# A nanobody against a DUF1843 domain-containing protein

The target is a DUF1843 domain-containing protein.

Target sequence: MKNFANAEFSPEVIDLMTIALEAAVATLPEPVHSSHVNALAESILRTAGAGERDILNLQRIALMELQLATRN

Starting nanobody, numbered sequentially along the chain: QVQLQESGGGLVQPGGSLRLSCAASGLTFIINDMGWFRQAPGKEREFVAMISPSGRTIDYADSVKGRFTISRDNGKNTVYLQMDSLKPEDTAVYYCAARVRRYTPSGYEYVLDSWGQGTQVTVSS

Predicted complex (target, then binder):
């Protein structure tokens, strides 16, 4: 797993990432698996680290990546 | 996946101060709610303080307001609890926790709980 080096995001960007993660996690069916939450969080960190700032895009990309990773 | 290690506990006289640290390792520390909890012998673990990922939302248990201060340094993956004006009733094992909220129609729940092993704080004359 990649280390994101704990880049210093601004508080505003951290808030956006947090909102996106919480929104994504809210769509997961119960029971919620910790591995899925971690995957969503890692996707959001990576995507925000690459410059994405739209909450809906962060959420959508994370859910898409999770769905692809859990196929089969 | 976040691993947590508390430090800074010890024996202190009433009215004294201690600063607890919680070192985190893992990729996702920066987007976790971080909190401190405590458990006195024979009692249930109780909430002490919580700080949001950005540091902009902070909450305290009523019993510690004005005496304890939670903070985080996201560059160092560390959360702190500054404890001032300590009282014998603050004696407990203090635990650091990393959590993610899942909102539901009735409120929210935590779906990713990581806990440290705890550090003992003893306030005695």
């Amino acid at each position: 797993m990649k280390n994101f080096a704990n880049a210093e995001f601004s508080p505003e960007v951290i808030d956006l990432m947090t909102i996106a993660l919480e929104a994504a996690v809210a769509t997961l069916p119960e029971p919620v698996h910790s591995s899925h939450v971690n995957a969503l969080a890692e996707s959001i960190l990576r995507t925000a680290g690459a410059g994405e700032r739209d909450i809906l895009n962060l959420q959508r990309i994370a859910l898409m990546e999770l769905q692809l990773a859990t196929r089969n | 996946q976040v691993q947590l290690q508390e430090s800074g506990g010890g024996l202190v006289q009433p009215g004294g101060s201690l600063r607890l640290s919680c070192a985190a390792s893992g990729l996702t520390f920066i987007i976790n709610d971080m909190g401190w909890f405590r458990q006195a012998p024979g009692k249930e673990r109780e909430f002490v303080a919580m700080i949001s990922p950005s540091g902009r939302t902070i909450d305290y248990a009523d019993s510690v307001k004005g005496r304890f201060t939670i903070s985080r340094d996201n560059g160092k993956n560390t959360v702190y609890l500054q404890m001032d004006s300590l009282k014998p009733e603050d004696t407990a094992v203090y635990y650091c926790a990393a959590r993610v909220r899942r909102y539901t129609p009735s409120g929210y729940e935590y779906v990713l709980d990581s806990w440290g092993q705890g550090t003992q704080v003893t306030v005695s004359s």

Every structure described here, and every gain, loss or lack of change in binding, is a computational estimate rather than a measurement.

## CDR2 and the flanks of the interface

Trial 1 makes the replacement S54I in CDR2, and predicted binding is much weaker. In the starting nanobody, S54 lies against P11 and I14 of a target helix and forms a hydrogen bond with target D15. Isoleucine cannot make that bond, and its branched side chain needs more room. The variant has no reliable modelled pose, so both explanations are inferences from the serine's surroundings. The working design, meaning the best so far and the basis of each new trial, remains the starting sequence.

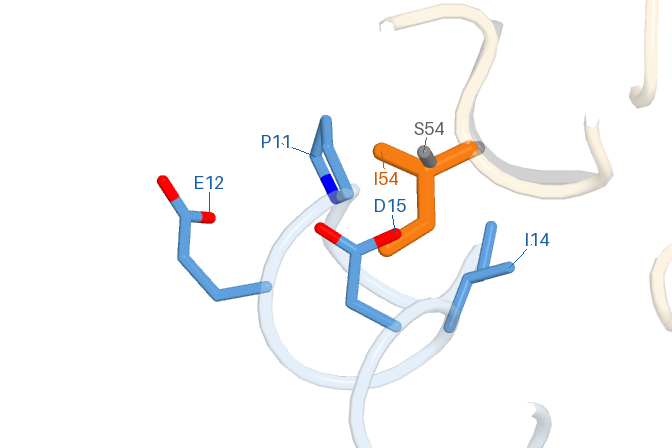
S54I, with the variant laid onto the earlier design's pose, showing the old side chain in gray, the new one in orange, and target P11, E12, I14 and D15 in blue. Dashes in these pictures mark polar contacts in a single prediction; the text counts only contacts that most of the models share.

Trial 2 pairs G26A in CDR1 with L112I in CDR3, and the variant ranks worse. Position 26 makes no consistent contact with the target as either residue. L112 rests against target V37, whereas I112 only grazes target S34, and the hydrogen bond from binder Q1 to target N38 also disappears. Moving the side chain's branch closer to the backbone may cost a useful hydrophobic contact, but removing a glycine could also strain CDR1. Neither replacement is kept.

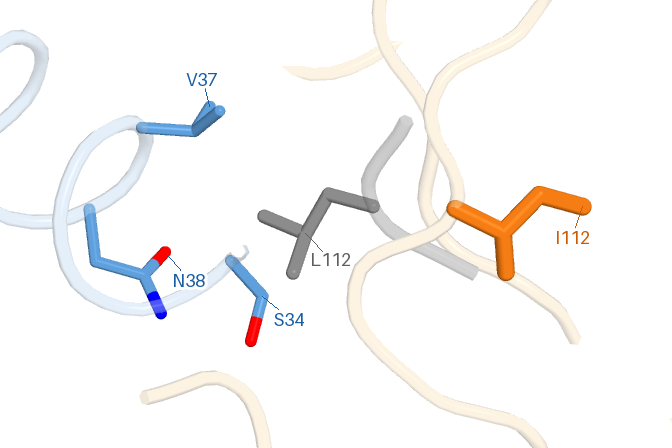
L112I beside target S34, V37 and N38.

## CDR3 along the target helices

With Y103H in trial 3, predicted binding is about the same. Y103 leans on target E22. The histidine keeps that contact, reaches target A23 and forms a backbone-to-backbone hydrogen bond with E22. Meanwhile, binder I30 gains contact with target A5. Binder R102 picks up target A26, but loses its contact with V32 and its hydrogen bonds to the backbone of V25 and L28. These gains and losses may roughly cancel, and the working design keeps its tyrosine.

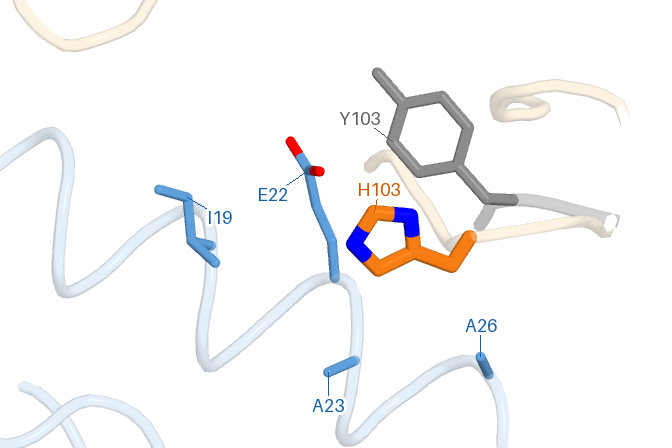
Y103H with target I19, E22, A23 and A26.

Trial 4 combines R101F and V111I, both in CDR3, and gives a far poorer predicted binder. In the working design, R101 lies against target E22 and V111 against target V32. Phenylalanine removes a positive charge next to an acidic residue, while isoleucine adds bulk at an existing hydrophobic contact. Either could be disruptive, but no dependable pose emerges to tell them apart, and both are dropped.

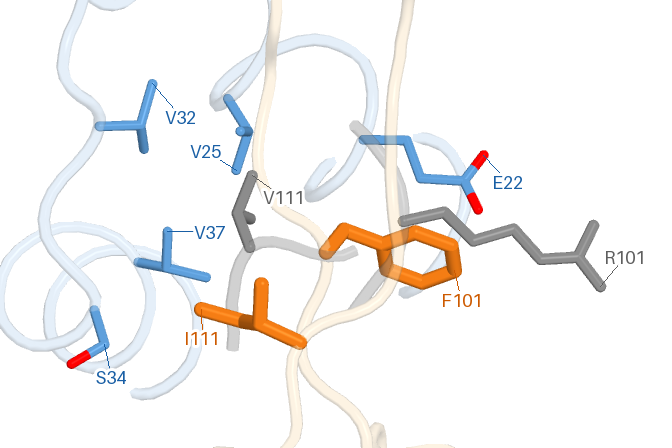
R101F and V111I with target E22, V25, V32, S34 and V37.

## CDR1 and the hydrophobic face

N32F, the CDR1 replacement in trial 5, is predicted to strengthen binding. The asparagine has no regular partner on the target, but the phenylalanine settles against target A41. Alanine's small side chain leaves room on a helix surface, and covering that nonpolar spot with an aromatic ring is a plausible source of the gain. Other binder residues adjust: T28 gains target E42, while I30 loses target I14 and R101 loses target E22. N32F joins the working design.

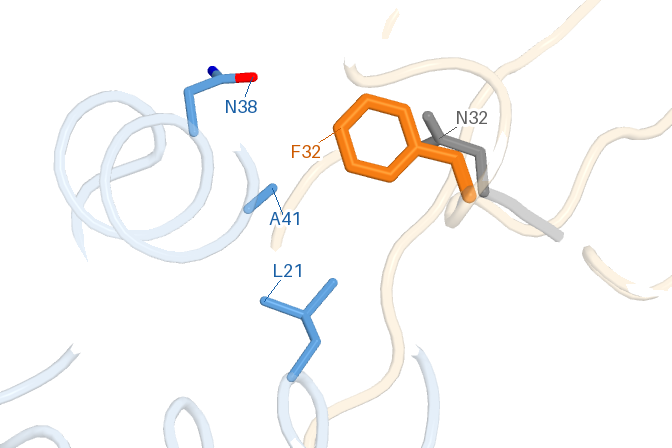
N32F near target L21, N38 and A41.

Trial 6 introduces T28V and I30S together in CDR1, and the result ranks far worse. T28 sits against target A41, E42 and L45. Valine has a similar shape but no hydroxyl, and it retains A41 and E42 while losing L45. I30 contacts target F9 and L45, whereas serine only brushes I14 and L45. Both positions therefore withdraw from L45, which suggests that this hydrophobic patch is less well covered. The pair is set aside.

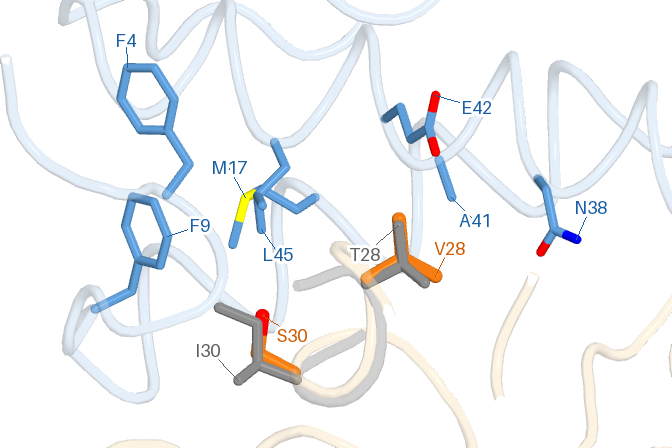
T28V and I30S with target F4, F9, M17, N38, A41, E42 and L45.

Trial 7 tests I30S alone, and this variant is expected to be a much weaker binder. Its position on the target cannot be modelled with confidence. A short polar side chain is presumably a poor substitute for isoleucine against target F9 and L45. I30S is thus enough for a large loss in this background, which leaves the effect of T28V unknown. The working design retains I30.

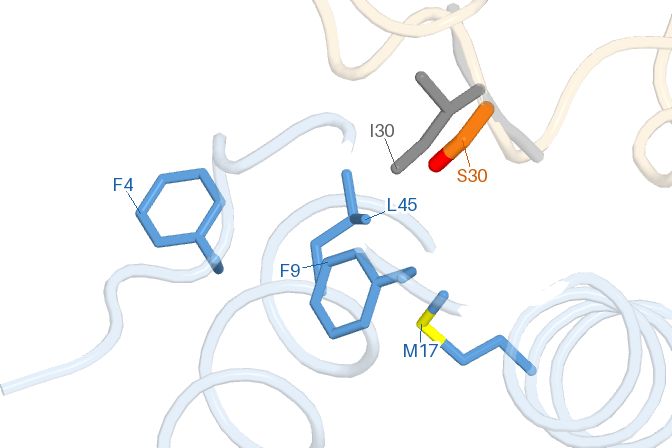
I30S, with the variant laid onto the earlier design's pose, near target F4, F9, M17 and L45.

## Contacts across the CDR loops

In trial 8, L27N in CDR1 and P53Y in CDR2 together make predicted binding much weaker. L27 meets F4 and A5 in a loop near the target's N-terminus, and P53 rests on target T18. Asparagine puts a polar amide at a hydrophobic contact, while tyrosine exchanges a compact, backbone-constraining ring for a large side chain. The variant yields no trustworthy pose, so the loss cannot be assigned to either. Neither is carried forward.

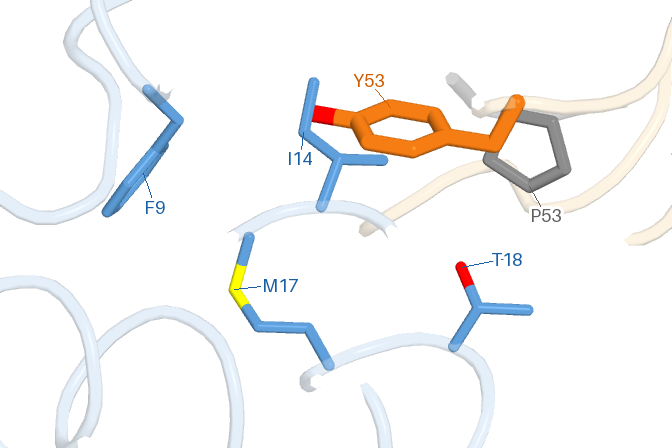
P53Y, with the variant laid onto the earlier design's pose, near target F9, I14, M17 and T18.

Trial 9 couples P53M with Y103S and ranks far worse. Locally, little seems amiss: M53 still touches target T18, and S103 keeps contact with target E22 and adds a backbone-to-backbone hydrogen bond to it. Binder R101 even forms a salt bridge with E22, and R102 reaches target A26. Farther away, however, binder L27 loses target F4, F32 loses A41, and V100 loses L21. One reading is that the nanobody shifts and gives up hydrophobic packing that new polar contacts cannot make up for. Which replacement is responsible is unresolved, and the working design is unchanged.

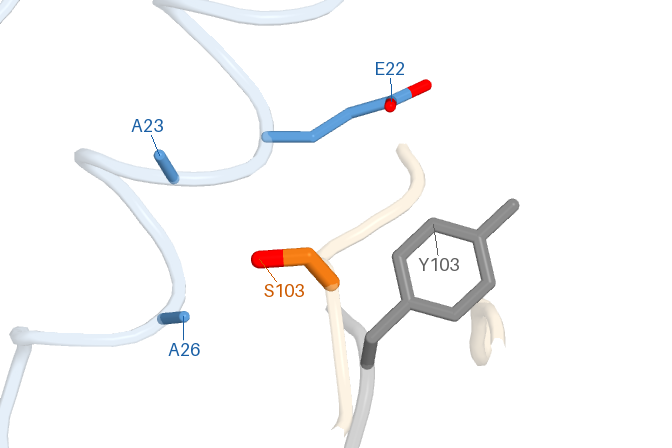
Y103S beside target E22, A23 and A26.

The pair I30Y and I31V, in trial 10, is predicted to weaken binding greatly. Binder I31 is central to the interface, spanning M17 and L21 on one target helix and A41 and L45 on the other. Valine may be too short to fill that space, and tyrosine may be too large where I30 meets target F9 and L45. With no reliable pose for the variant, these remain possibilities. Both isoleucines stay.

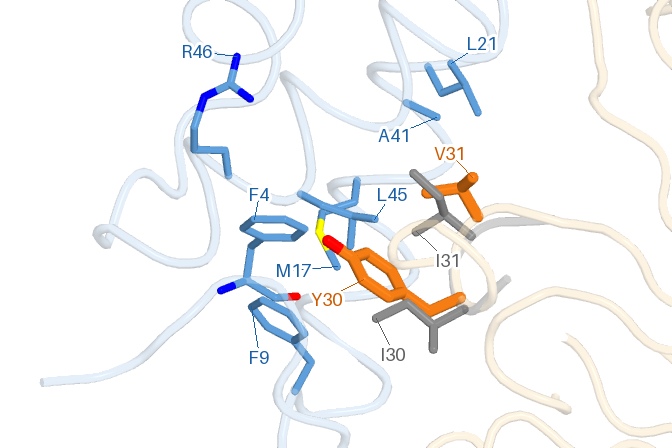
I31V and I30Y, with the variant laid onto the earlier design's pose, near target F4, F9, M17, L21, A41, L45 and R46.

Trial 11 changes CDR3 with V100T and R102Q, producing a far poorer predicted binder. V100 fits against target L21 and V37, but the more polar threonine only skims these and E22. R102 does several jobs: it lies along target V25 and V32, forms hydrogen bonds with the backbone of V25 and L28, and makes a salt bridge with E30. The shorter, neutral glutamine is left with only a contact to target A26. Both replacements strip away interactions, so either may contribute, and neither is adopted.

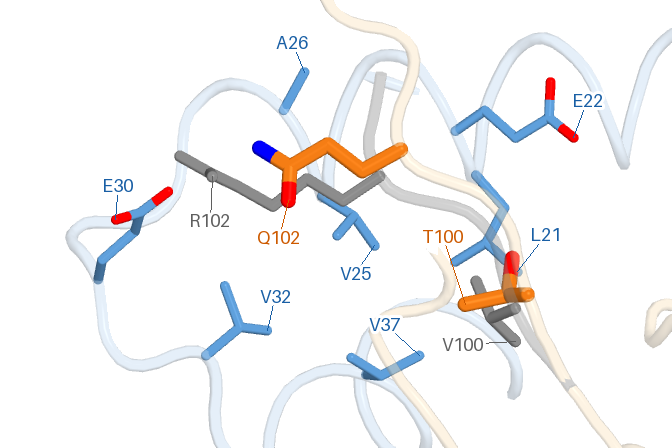
R102Q and V100T with target L21, E22, V25, A26, E30, V32 and V37.

For P105S in trial 12, predicted binding is essentially unchanged. Neither proline nor serine makes a lasting contact with the target from this CDR3 position, and the loop appears to tolerate the extra backbone freedom. The working design keeps P105.

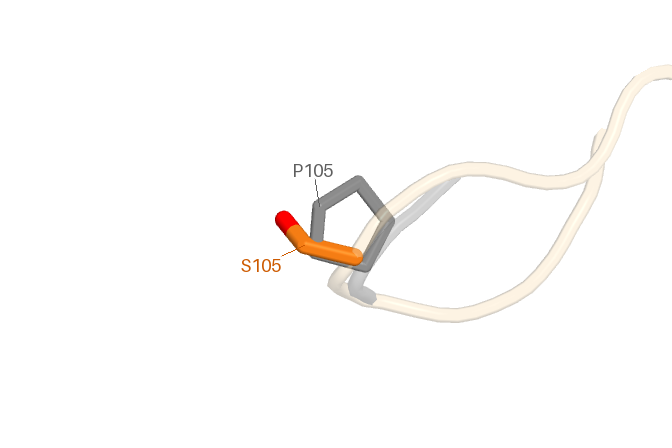
P105S, with no target residue close enough to be drawn.

## The rim of the interface

Trial 13 tries S54W, which is expected to be a much weaker binder. As with isoleucine at this position, no convincing pose is found. Both replacements are larger than serine and lack its hydroxyl. That shared pattern suggests that the site beside target P11, I14 and D15 suits a small hydrogen-bonding residue, although it does not separate size from polarity. S54 stays.

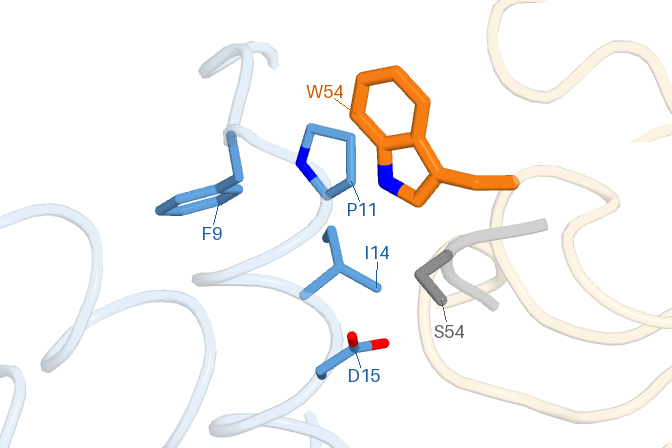
S54W near target F9, P11, I14 and D15.

L27F, in trial 14, ranks worse. The leucine contacts target F4 and A5, but the phenylalanine leaves both and makes only a glancing contact with target N38. Binder T28 gains hydrogen bonds to N38 while losing target E42. Binder I30 trades target F9 for I14, and F32 loses A41. CDR1 seems to settle differently, at the expense of hydrophobic contacts, so the replacement is discarded.

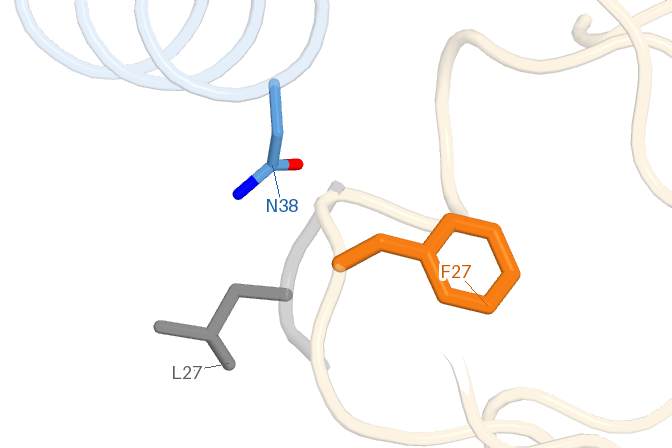
L27F beside target N38, with the old binder laid onto the new pose.

Trial 15 makes Y103W and ranks about level with the working design. Tryptophan lies against target E22, as tyrosine does, and adds a hydrogen bond to it without a clear predicted benefit. Since histidine is also tolerated, position 103 appears to accept aromatic rings of quite different sizes. Y103 is retained.

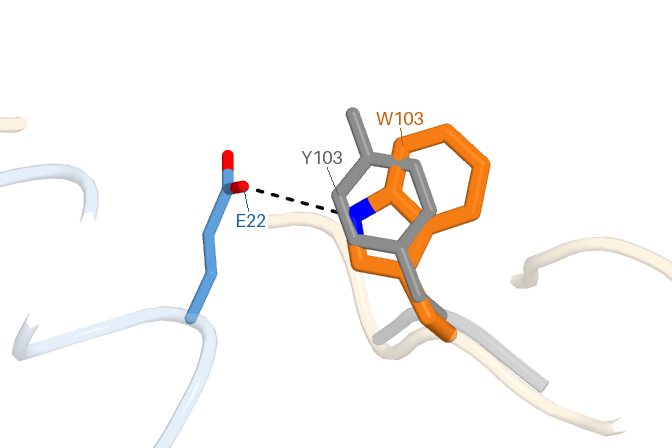
Y103W beside target E22.

## CDR1 and the base of CDR3

Trial 16 combines I30S with D113I at the base of CDR3, and predicted binding is stronger. S30 again gives up target F9 and only brushes I14 and L45. D113 has no stable target contact, but I113 lies against target S34 and V37, taking over V37 from binder L112. Binder T28 also gains a hydrogen bond to target N38, and R101 regains target E22.

This variant differs from that of trial 7 only by D113I, so the comparison credits that replacement. Exchanging a charged side chain for a hydrophobic one beside V37 apparently more than offsets the cost of the serine. Both replacements enter the working design.

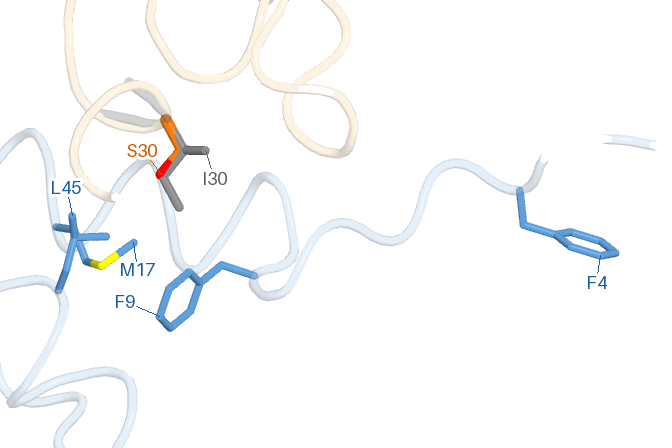
I30S with target F4, F9, M17 and L45.

With S30L, trial 17 gives a better predicted binder. Where serine scarcely reaches the target, leucine restores the contacts with F9 and L45 that isoleucine made earlier, and binder T28 now also rests against target N38. The result supports the inference that position 30 benefits from an aliphatic side chain long enough to reach this patch. It does not show whether leucine is preferable to isoleucine, since the two are never compared in the same background. S30L is carried forward.

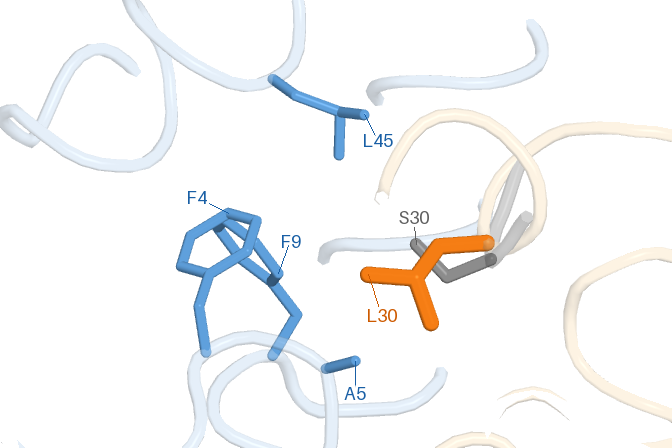
S30L with target F4, A5, F9 and L45.

Trial 18 brings together L27W and P53N, and the variant ranks far worse. W27 keeps the leucine's contacts with target F4 and A5 and extends to L45 and R46. N53 stays against target T18 and adds a hydrogen bond to it. The contacts at the changed positions therefore do not explain the loss. Binder S54 does lose target P11 and I14, so removing the adjacent proline may unsettle CDR2, but the tryptophan cannot be excluded as a cause. Neither is kept.

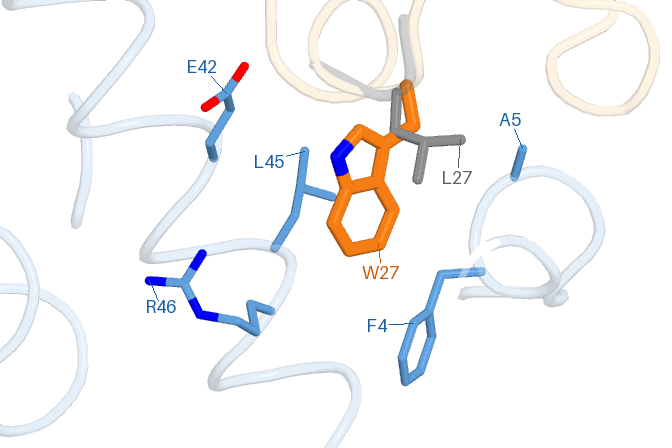
L27W with target F4, A5, E42, L45 and R46.

## The whole interface

The best design overall comes from trial 17 and differs from the start by I30L, N32F and D113I. It is expected to be a much stronger binder than the starting nanobody, and its interface is modelled with confidence.

Final sequence: QVQLQESGGGLVQPGGSLRLSCAASGLTFLIFDMGWFRQAPGKEREFVAMISPSGRTIDYADSVKGRFTISRDNGKNTVYLQMDSLKPEDTAVYYCAARVRRYTPSGYEYVLISWGQGTQVTVSS

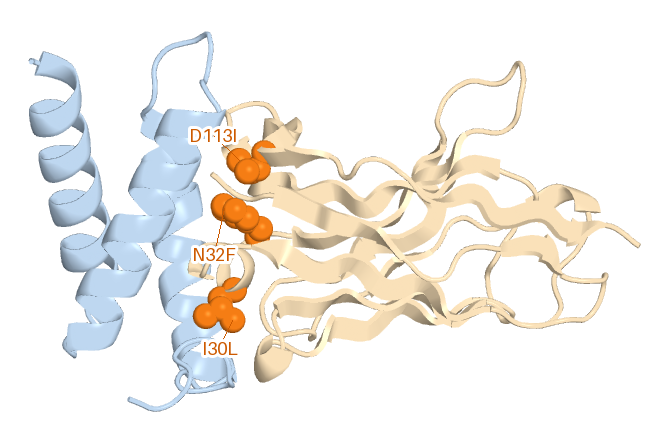
The whole final complex, with the target in pale blue, the binder in pale orange, and side chains that differ from the start as orange spheres.

The predictions favor hydrophobic coverage of the target's two helices and the nearby N-terminal loop. In CDR1, I31 spans target M17, L21, A41, I44 and L45, while F32 covers L21 and A41. Leucine or isoleucine at binder position 30 reaches target F9 and L45, and L27 meets F4 and A5. CDR3 extends this surface with V100 against target L21 and V37, V111 against V32, and I113 against S34 and V37. The clearest predicted gains come from giving polar positions 30, 32 and 113 hydrophobic side chains that reach the target.

Around that core, the modelled interface uses specific polar contacts. Binder S54 forms a hydrogen bond with target D15, R56 makes a salt bridge with the same residue, and T28 bonds to target N38. R102 reaches both the backbone of target L28 and the charge of E30. Position 103 tolerates different aromatic rings, and position 105 accepts serine.

The predictions argue against bulky hydrophobic residues at 54, serine at 30 and phenylalanine at 27. They also favor keeping I31, P53, V100, R101 and R102, though less certainly, because these are only ever replaced as part of a pair. Extra hydrogen bonds or bulk bring no predicted benefit in variants that lose the existing hydrophobic contacts.